The target was a bacterial PpiC domain-containing protein.

Target sequence: MLAGEMRARYILVETEASARKILEKMAQGADFSQLAQQLSIAPNAKQGGDLGFFGPGELMPEIEEVVVKLKVGELSPVVELPVGYIVVQRLN

Starting nanobody, numbered sequentially along the chain: QVQLVESGGGLVQPGGSLRLSCAASRSILDLFYMGWYRQAPGKERESVASHIQDRPSYYADSVKGRFTISRDNAKNTVYLQMNSLKPEDTAVYYCTTGGDDGAKYSWGQGTQVTVSS

Predicted starting complex, target first:
Amino acid sequence: MLAGEMRARYILVETEASARKILEKMAQGADFSQLAQQLSIAPNAKQGGDLGFFGPGELMPEIEEVVVKLKVGELSPVVELPVGYIVVQRLN
Amino acid sequence: QVQLVESGGGLVQPGGSLRLSCAASRSILDLFYMGWYRQAPGKERESVASHIQDRPSYYADSVKGRFTISRDNAKNTVYLQMNSLKPEDTAVYYCTTGGDDGAKYSWGQGTQVTVSS
Repeated sequence: MLAGEMRARYILVETEASARKILEKMAQGADFSQLAQQLSIAPNAKQGGDLGFFGPGELMPEIEEVVVKLKVGELSPVVELPVGYIVVQRLN
Repeated sequence: QVQLVESGGGLVQPGGSLRLSCAASRSILDLFYMGWYRQAPGKERESVASHIQDRPSYYADSVKGRFTISRDNAKNTVYLQMNSLKPEDTAVYYCTTGGDDGAKYSWGQGTQVTVSS
């Protein structure tokens, strides 16, 4: 039942500048989970931003659109949402 | 797991007002995000207004100054007050909320708003 399902994690912040700093820190080797715990305003921050496994239609449309274009392990650019800015990493 | 029921849609003349309601099956104090999307015929669903706990509300540019999102925590209900309605606001309006992760959304059934002479 995991066939066709994806997994991702994300960090939600209030400003584009903060999201760009996260990408800079990731390029320098920072740990995504620790950055999420420290910086994310999303309710899953303490779980490292993890979304678990999900299928089509389960995510906010703006996030799903990004995840489907990512290779496994790849980070998104900064993505603007109605409620803030995110960086997403595909995990499966 | 969260059931959402929208109401308050209808037919209204341009310049008129409507208030949409979205009743949730659990306490809205426990929900990170509640918001309104709309979908006009032949168009993609778009965000209209939203609220994150303890943060300013978001509004799409097309509705700023005319629409107001609010809530009644005791009734577990979120409202969308729509003033100065235009034909371009005609759409099915959907209430939505994020889950425990803030990104897996539950949606209501939608309520039709028609703005026509």

All structures and binding effects were predicted computationally, and none was measured.

## Trial 1: CDR3

Asp100 to Thr, Lys104 to Pro and Tyr105 to Arg were predicted to weaken binding relative to the template (the best design so far, here the starting nanobody). No reliable pose emerged. Lys104 had hydrogen-bonded to the backbone of target Leu51 and Phe53, which proline cannot do. Tyr105 had packed on target Met60, while Asp100 only grazed the target.

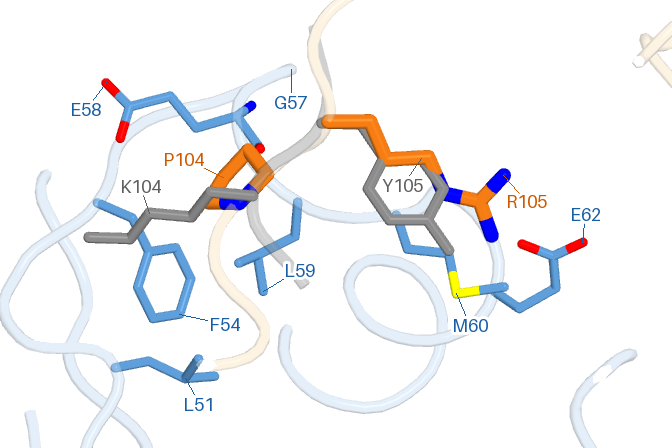
Lys104 to Pro and Tyr105 to Arg, overlaid on the template's pose near target Leu51, Glu58 and Met60, with old side chains gray, new ones orange and target residues blue. Each close-up shows one of several predicted models, with close polar atoms joined by dashes; the description keeps to bonds found in a majority of the models.

## Trial 2: all three CDRs

With Phe32 to Thr, Ile52 to Ser and Asp100 to Glu, computed binding went down, and the complex could not be modelled confidently. Phe32 had rested against target Leu12 and Pro43, and Ile52 against target Val83. Small polar replacements probably covered these hydrophobic surfaces poorly.

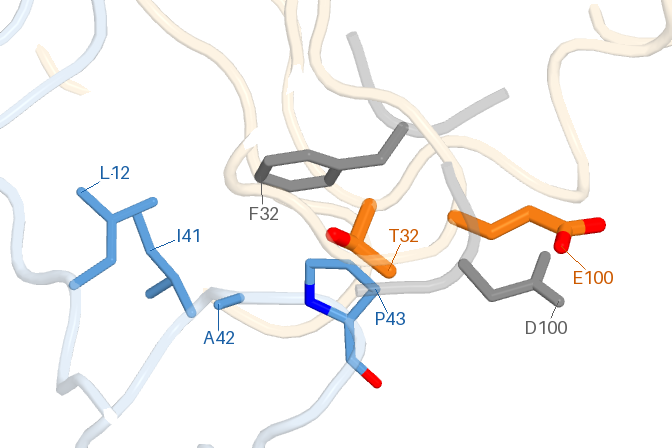
Phe32 to Thr and Asp100 to Glu with target Leu12, Ile41, Ala42 and Pro43.

## Trial 3: CDR1 and CDR2

Phe32 to Lys with Arg55 to Ala was predicted to be harmful. Placement on the target became uncertain. The pair removed the ring beside target Leu12 and Pro43, along with Arg55's salt bridge to target Glu14 and its packing on target Ile41. Either loss could have been responsible.

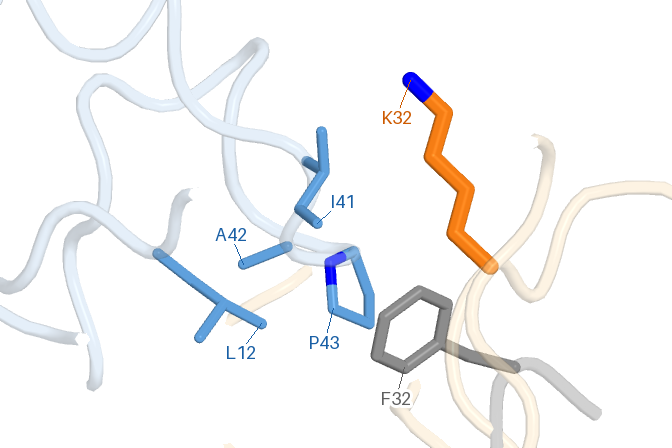
Phe32 to Lys with target Leu12, Ile41, Ala42 and Pro43.

## Trial 4: CDR1 and CDR3

After Tyr33 to Asn and Lys104 to Phe, the modelled interaction got weaker. No dependable pose was found. Asparagine offers less nonpolar surface than the tyrosine that had touched target Val83, and phenylalanine cannot donate lysine's side-chain hydrogen bonds to the target backbone.

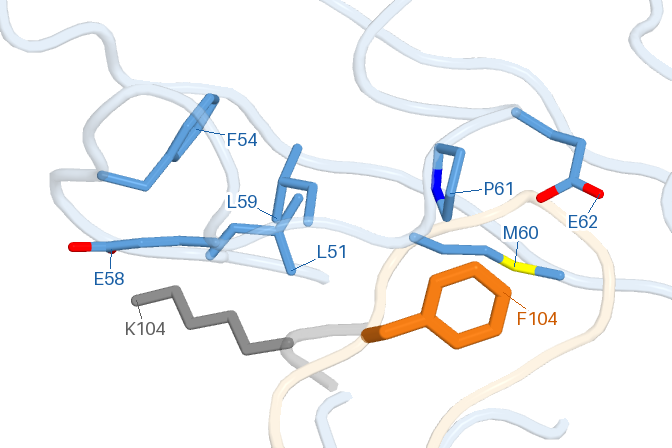
Lys104 to Phe, overlaid on the template's pose near target Leu51, Phe54 and Glu58.

## Trial 5: CDR2

Ile52 to Val and Tyr58 to Trp left computed binding about the same, and the template was retained. Val52 still packed on target Val83, Trp58 took over the contact with target Pro82, and binder Arg55 gained a hydrogen bond to the Val83 backbone. Both mutations preserved side-chain character, which may explain the tolerance.

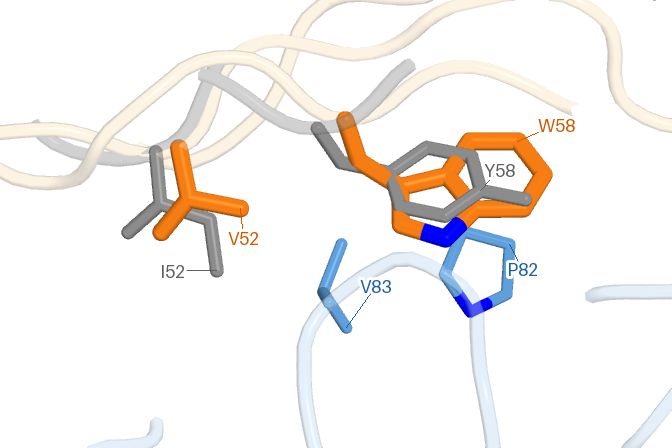
Tyr58 to Trp and Ile52 to Val with target Pro82 and Val83.

## Trial 6: all three CDRs

A variant carrying Phe32 to Glu, Ile52 to Leu, Tyr58 to Val and Tyr105 to Trp was predicted to bind more weakly. It had no trustworthy pose. Replacing the ring that had covered target Leu12 and Pro43 with a charge was a plausible cause, but the side chains facing target Val83, Pro82 and Met60 changed too.

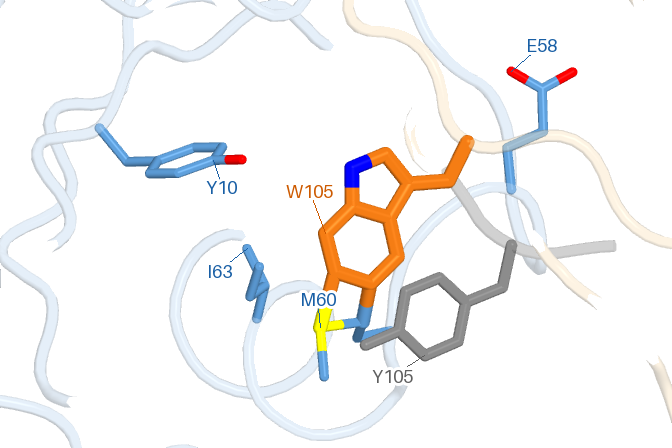
Tyr105 to Trp with target Tyr10, Glu58, Met60 and Ile63.

## Trial 7: CDR1 and CDR2

Computed binding fell with Phe32 to Ile, Ile52 to Arg and Tyr58 to Gly. The binding mode was unresolved. Position 32 stayed hydrophobic but lost its flat ring, position 52 became charged where it had met nonpolar target Val83, and glycine left no side chain for target Pro82.

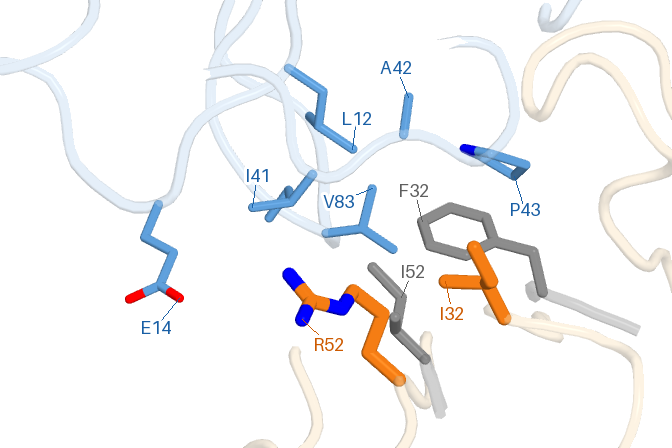
Phe32 to Ile and Ile52 to Arg with target Leu12, Glu14, Pro43 and Val83.

## Trial 8: CDR1 and CDR3

Together, Phe32 to Met, Asp100 to Ser, Lys104 to Gly and Tyr105 to Phe weakened the modelled interaction. The pose was again unreliable. Met32 and Phe105 were fairly conservative replacements, whereas Gly104 removed the side chain that had reached target Leu51 and Phe53. Their separate effects could not be distinguished.

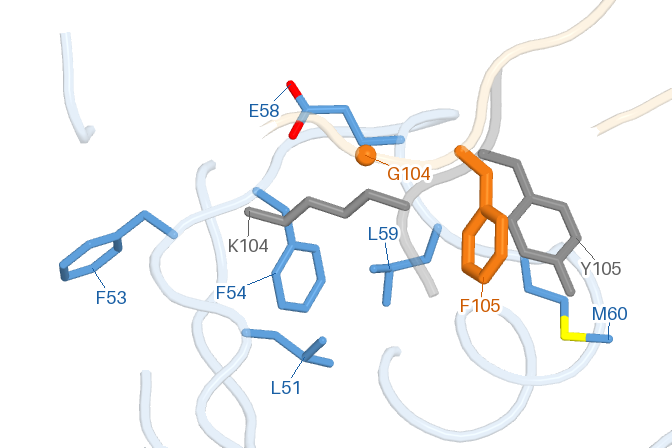
Tyr105 to Phe and Lys104 to Gly, overlaid on the template's pose near target Leu51, Phe53 and Met60.

## Trial 9: CDR2 and CDR3

The variant with Asp54 to Gly, Tyr58 to Lys, Asp101 to Thr and Tyr105 to Leu was predicted to bind much more tightly and became the template.

Thr101 kept the backbone hydrogen bond to target Tyr10 and the packing on target Leu51, though not the contact with target Asn44. Leu105 kept the main-chain hydrogen bond with target Glu58 and still lay against target Met60. Lys58 only brushed target Pro82, Val83 and Gly84, and position 54 made no lasting contact before or after. Elsewhere, binder Phe32 gained packing on target Ile41, and binder Tyr33 on Met60. Removing a charge beside Leu51 and trimming the side chain beside Met60 may have improved the fit, but no mutation was isolated.

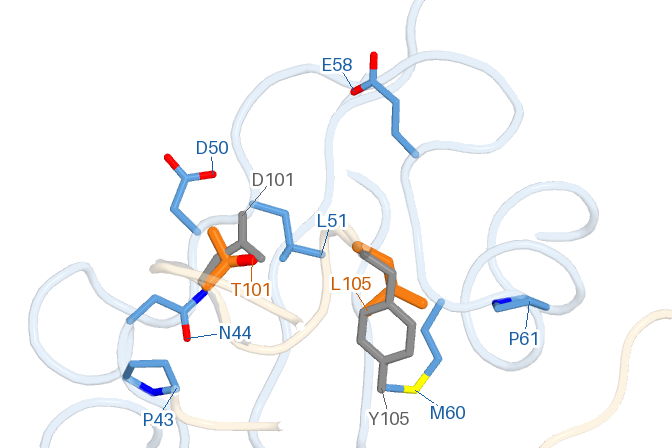
Asp101 to Thr and Tyr105 to Leu with target Asn44, Leu51, Glu58 and Met60.

## Trial 10: CDR2 and CDR3

Arg55 to Lys and Thr101 to Trp lowered computed binding, so neither was kept. Lys55 preserved the salt bridge to target Glu14. Trp101 retained the contacts with target Tyr10 and Leu51 and added packing on target Asp50, while binder Ala103 gained a backbone hydrogen bond to Tyr10. These contacts did not explain the decline.

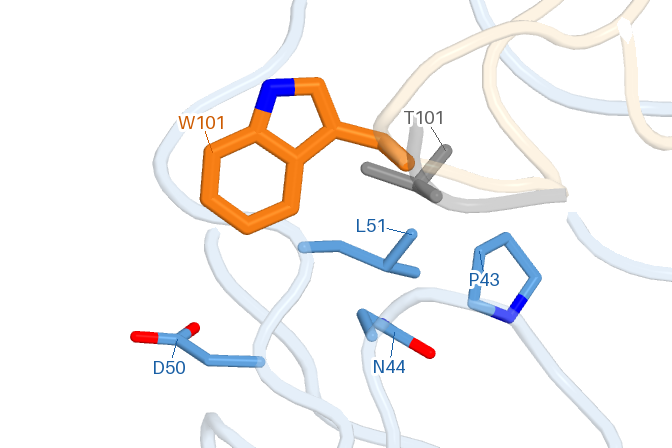
Thr101 to Trp with target Pro43, Asn44, Asp50 and Leu51.

## Trial 11: CDR1 and CDR3

Leu29 to Ala and Lys104 to Arg were predicted to be helpful, and both entered the template. Arg104 maintained the hydrogen bonds to the backbone of target Leu51 and Phe53, and added packing on target Phe54 and a salt bridge with target Glu58. Its broad guanidinium group can engage several acceptors at once. Position 29 had no stable contact in either form, making arginine the likelier contributor.

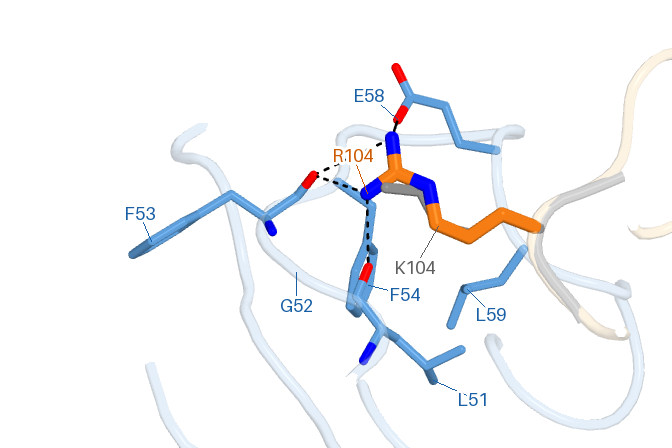
Lys104 to Arg with target Leu51, Phe53, Phe54 and Glu58.

## Trial 12: CDR2 and CDR3

The modelled interaction became much weaker with Ile52 to Leu, Lys58 to Tyr, Ala103 to Tyr and Leu105 to Trp. Ala103 had packed on target Tyr10 and formed a main-chain hydrogen bond with target Met60, whereas Tyr103 held no steady contact. Binder Thr101 also lost its hydrogen bond to Tyr10, and binder Phe32 and Arg104 lost packing on target Ile41 and Leu51, respectively.

Trp105 spread across target residues Glu58 to Pro61, and Leu52 and Tyr58 packed on target Val83 and Pro82, without compensating. The added bulk may have displaced CDR3.

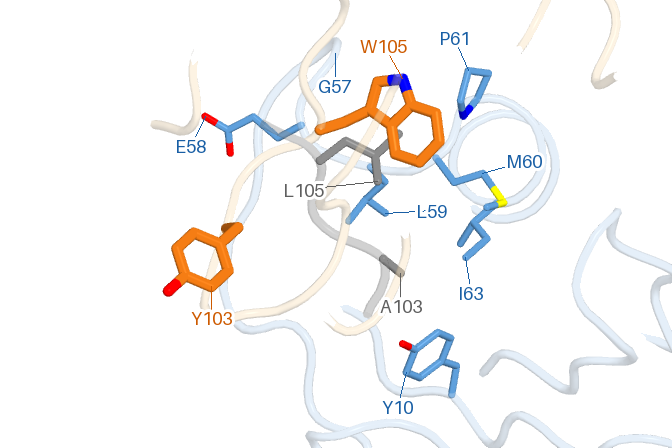
Leu105 to Trp and Ala103 to Tyr with target Tyr10, Glu58, Met60 and Pro61.

## Trial 13: CDR2 and CDR3

Ser50 to Gln with Gly99 to Lys sent computed binding sharply down. Gln50 extended serine's contact with target Pro82 to Val83, while binder Tyr33 lost its own packing on Val83, suggesting crowding. Lys99 did not retain glycine's faint contact with target Pro43, and binder Phe32 lost contact with target Ile41.

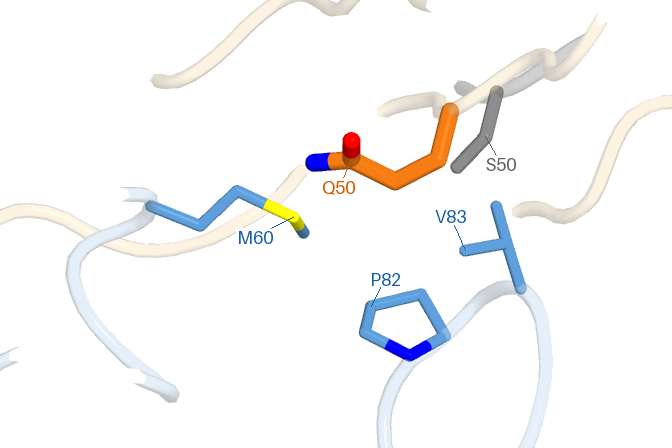
Ser50 to Gln with target Met60, Pro82 and Val83.

## Trial 14: CDR1 and CDR2

Phe32 to Leu, Tyr33 to Val and Ile52 to Glu gave a variant predicted to bind far more weakly. It could not be placed with confidence. In the template, Phe32 covered target Leu12, Ile41, Ala42 and Pro43, and Tyr33 spanned target Met60 and Val83. Shrinking both side chains while replacing Ile52's nonpolar contact with a charge probably disrupted the hydrophobic packing.

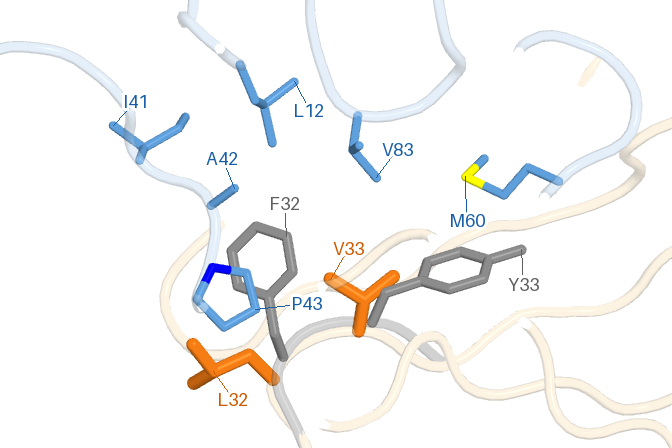
Phe32 to Leu and Tyr33 to Val with target Leu12, Pro43, Met60 and Val83.

## Trial 15: CDR1 and CDR3

With Leu31 to Val, Met34 to Val and Gly99 to Asp, the modelled interaction got stronger, and all three were carried forward. Positions 31 and 34 made no persistent contact before or after, and Asp99, like glycine, only skimmed target Pro43. Binder Arg104 even lost its packing on target Leu51. The contacts did not account for the gain, which may have reflected loop shape.

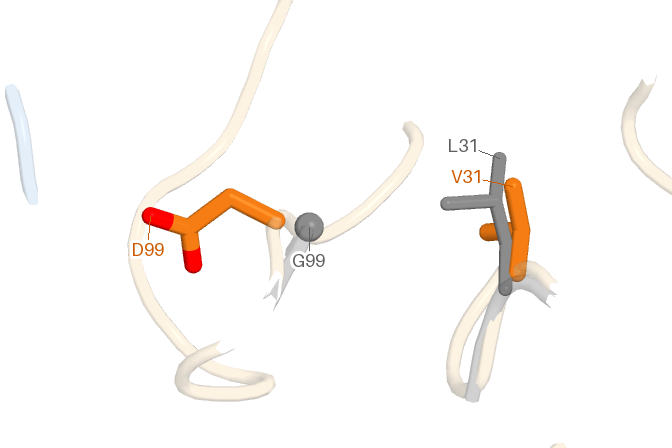
Gly99 to Asp and Leu31 to Val, with no target residue close enough to be drawn.

## Trial 16: CDR1 and CDR3

Tyr33 to Thr, Gly102 to Lys and Arg104 to Tyr were predicted to be very harmful. No credible pose remained. The mutations removed the ring across target Met60 and Val83, added bulk where glycine had lightly touched target Tyr10 and Pro43, and eliminated the charge that paired with target Glu58.

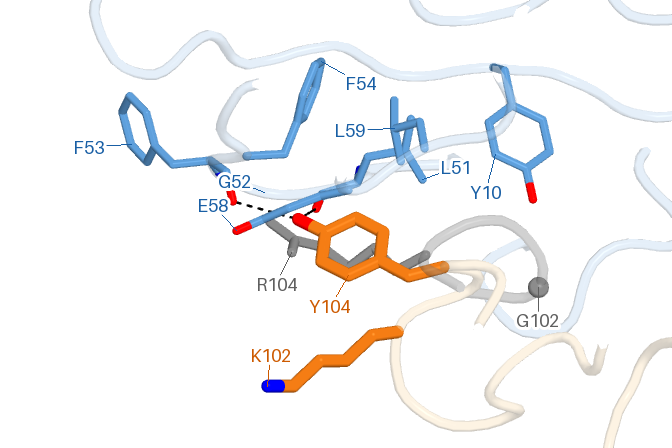
Arg104 to Tyr and Gly102 to Lys with target Tyr10, Leu51, Phe53 and Glu58.

## Trial 17: all three CDRs

Computed binding dropped steeply with Tyr33 to Ala, Ser50 to Ile and Asp100 to Ser. Ala33 lost target Met60 and scarcely reached target Val83. Ile50 packed on target Pro82 but lacked the hydroxyl that had hydrogen-bonded to its backbone. Ser100 stayed peripheral, so the other two mutations were the likelier causes. Binder Phe32 and Arg55 also lost packing on target Ala42 and Glu14, respectively.

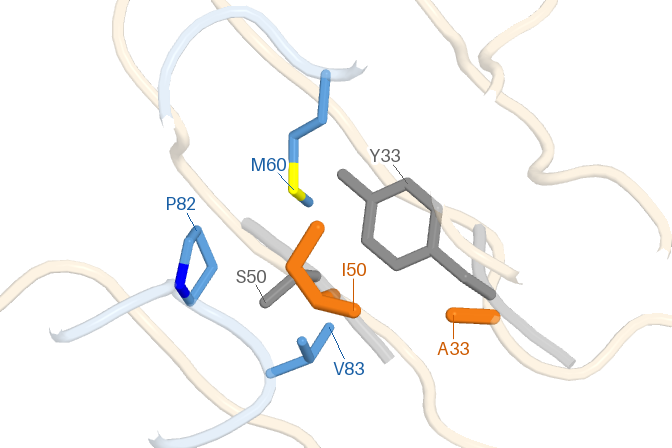
Ser50 to Ile and Tyr33 to Ala with target Met60, Pro82 and Val83.

## Final design and target preferences

The best design came from trial 15 and combined the mutations of trials 9, 11 and 15. It had a confidently modelled interface and was predicted to bind much more tightly than the starting nanobody.

Final sequence: QVQLVESGGGLVQPGGSLRLSCAASRSIADVFYVGWYRQAPGKERESVASHIQGRPSKYADSVKGRFTISRDNAKNTVYLQMNSLKPEDTAVYYCTTGDDTGARLSWGQGTQVTVSS

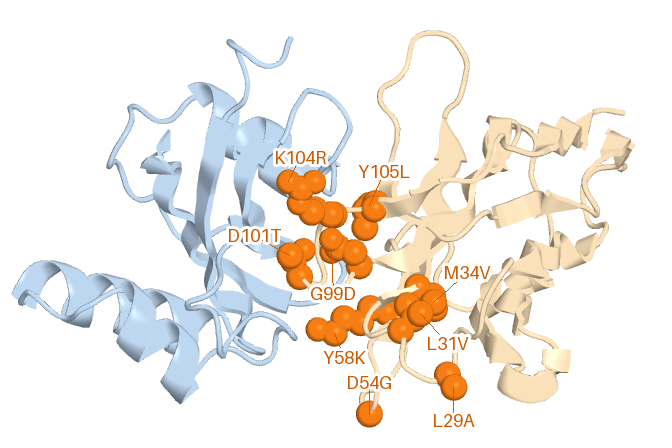
The final complex, with the target pale blue, the binder pale orange and side chains that differ from the start as orange spheres.

Because mutations were always tested in groups, individual preferences remain inferences. The predictions favored aromatic residues in CDR1: Phe32 over target Leu12 and Ile41 to Pro43, and Tyr33 across target Met60 and Val83. In CDR2, they favored a small hydrogen-bonding Ser50 at target Pro82, Ile or Val at 52 against target Val83, and Arg55 paired with target Glu14. Position 58 was more permissive, accepting Tyr, Trp or Lys in different backgrounds.

In CDR3, the predictions favored compact Thr101, Ala103 and Leu105, whose backbones hydrogen-bonded to target Tyr10, Met60 and Glu58, respectively. Position 104 called for a long, positively charged donor, preferably Arg, to reach the backbone of target Leu51 and Phe53 and the charge of Glu58. The untested framework residues Tyr37, Ser47 and Trp107 completed the interface at target Glu62, Pro82 and Pro61.

The predictions argued against losing either CDR1 ring, enlarging Ser50, placing polar or charged residues at 52, removing the positive charge at 104, and crowding positions 101, 103 and 105 with large aromatics.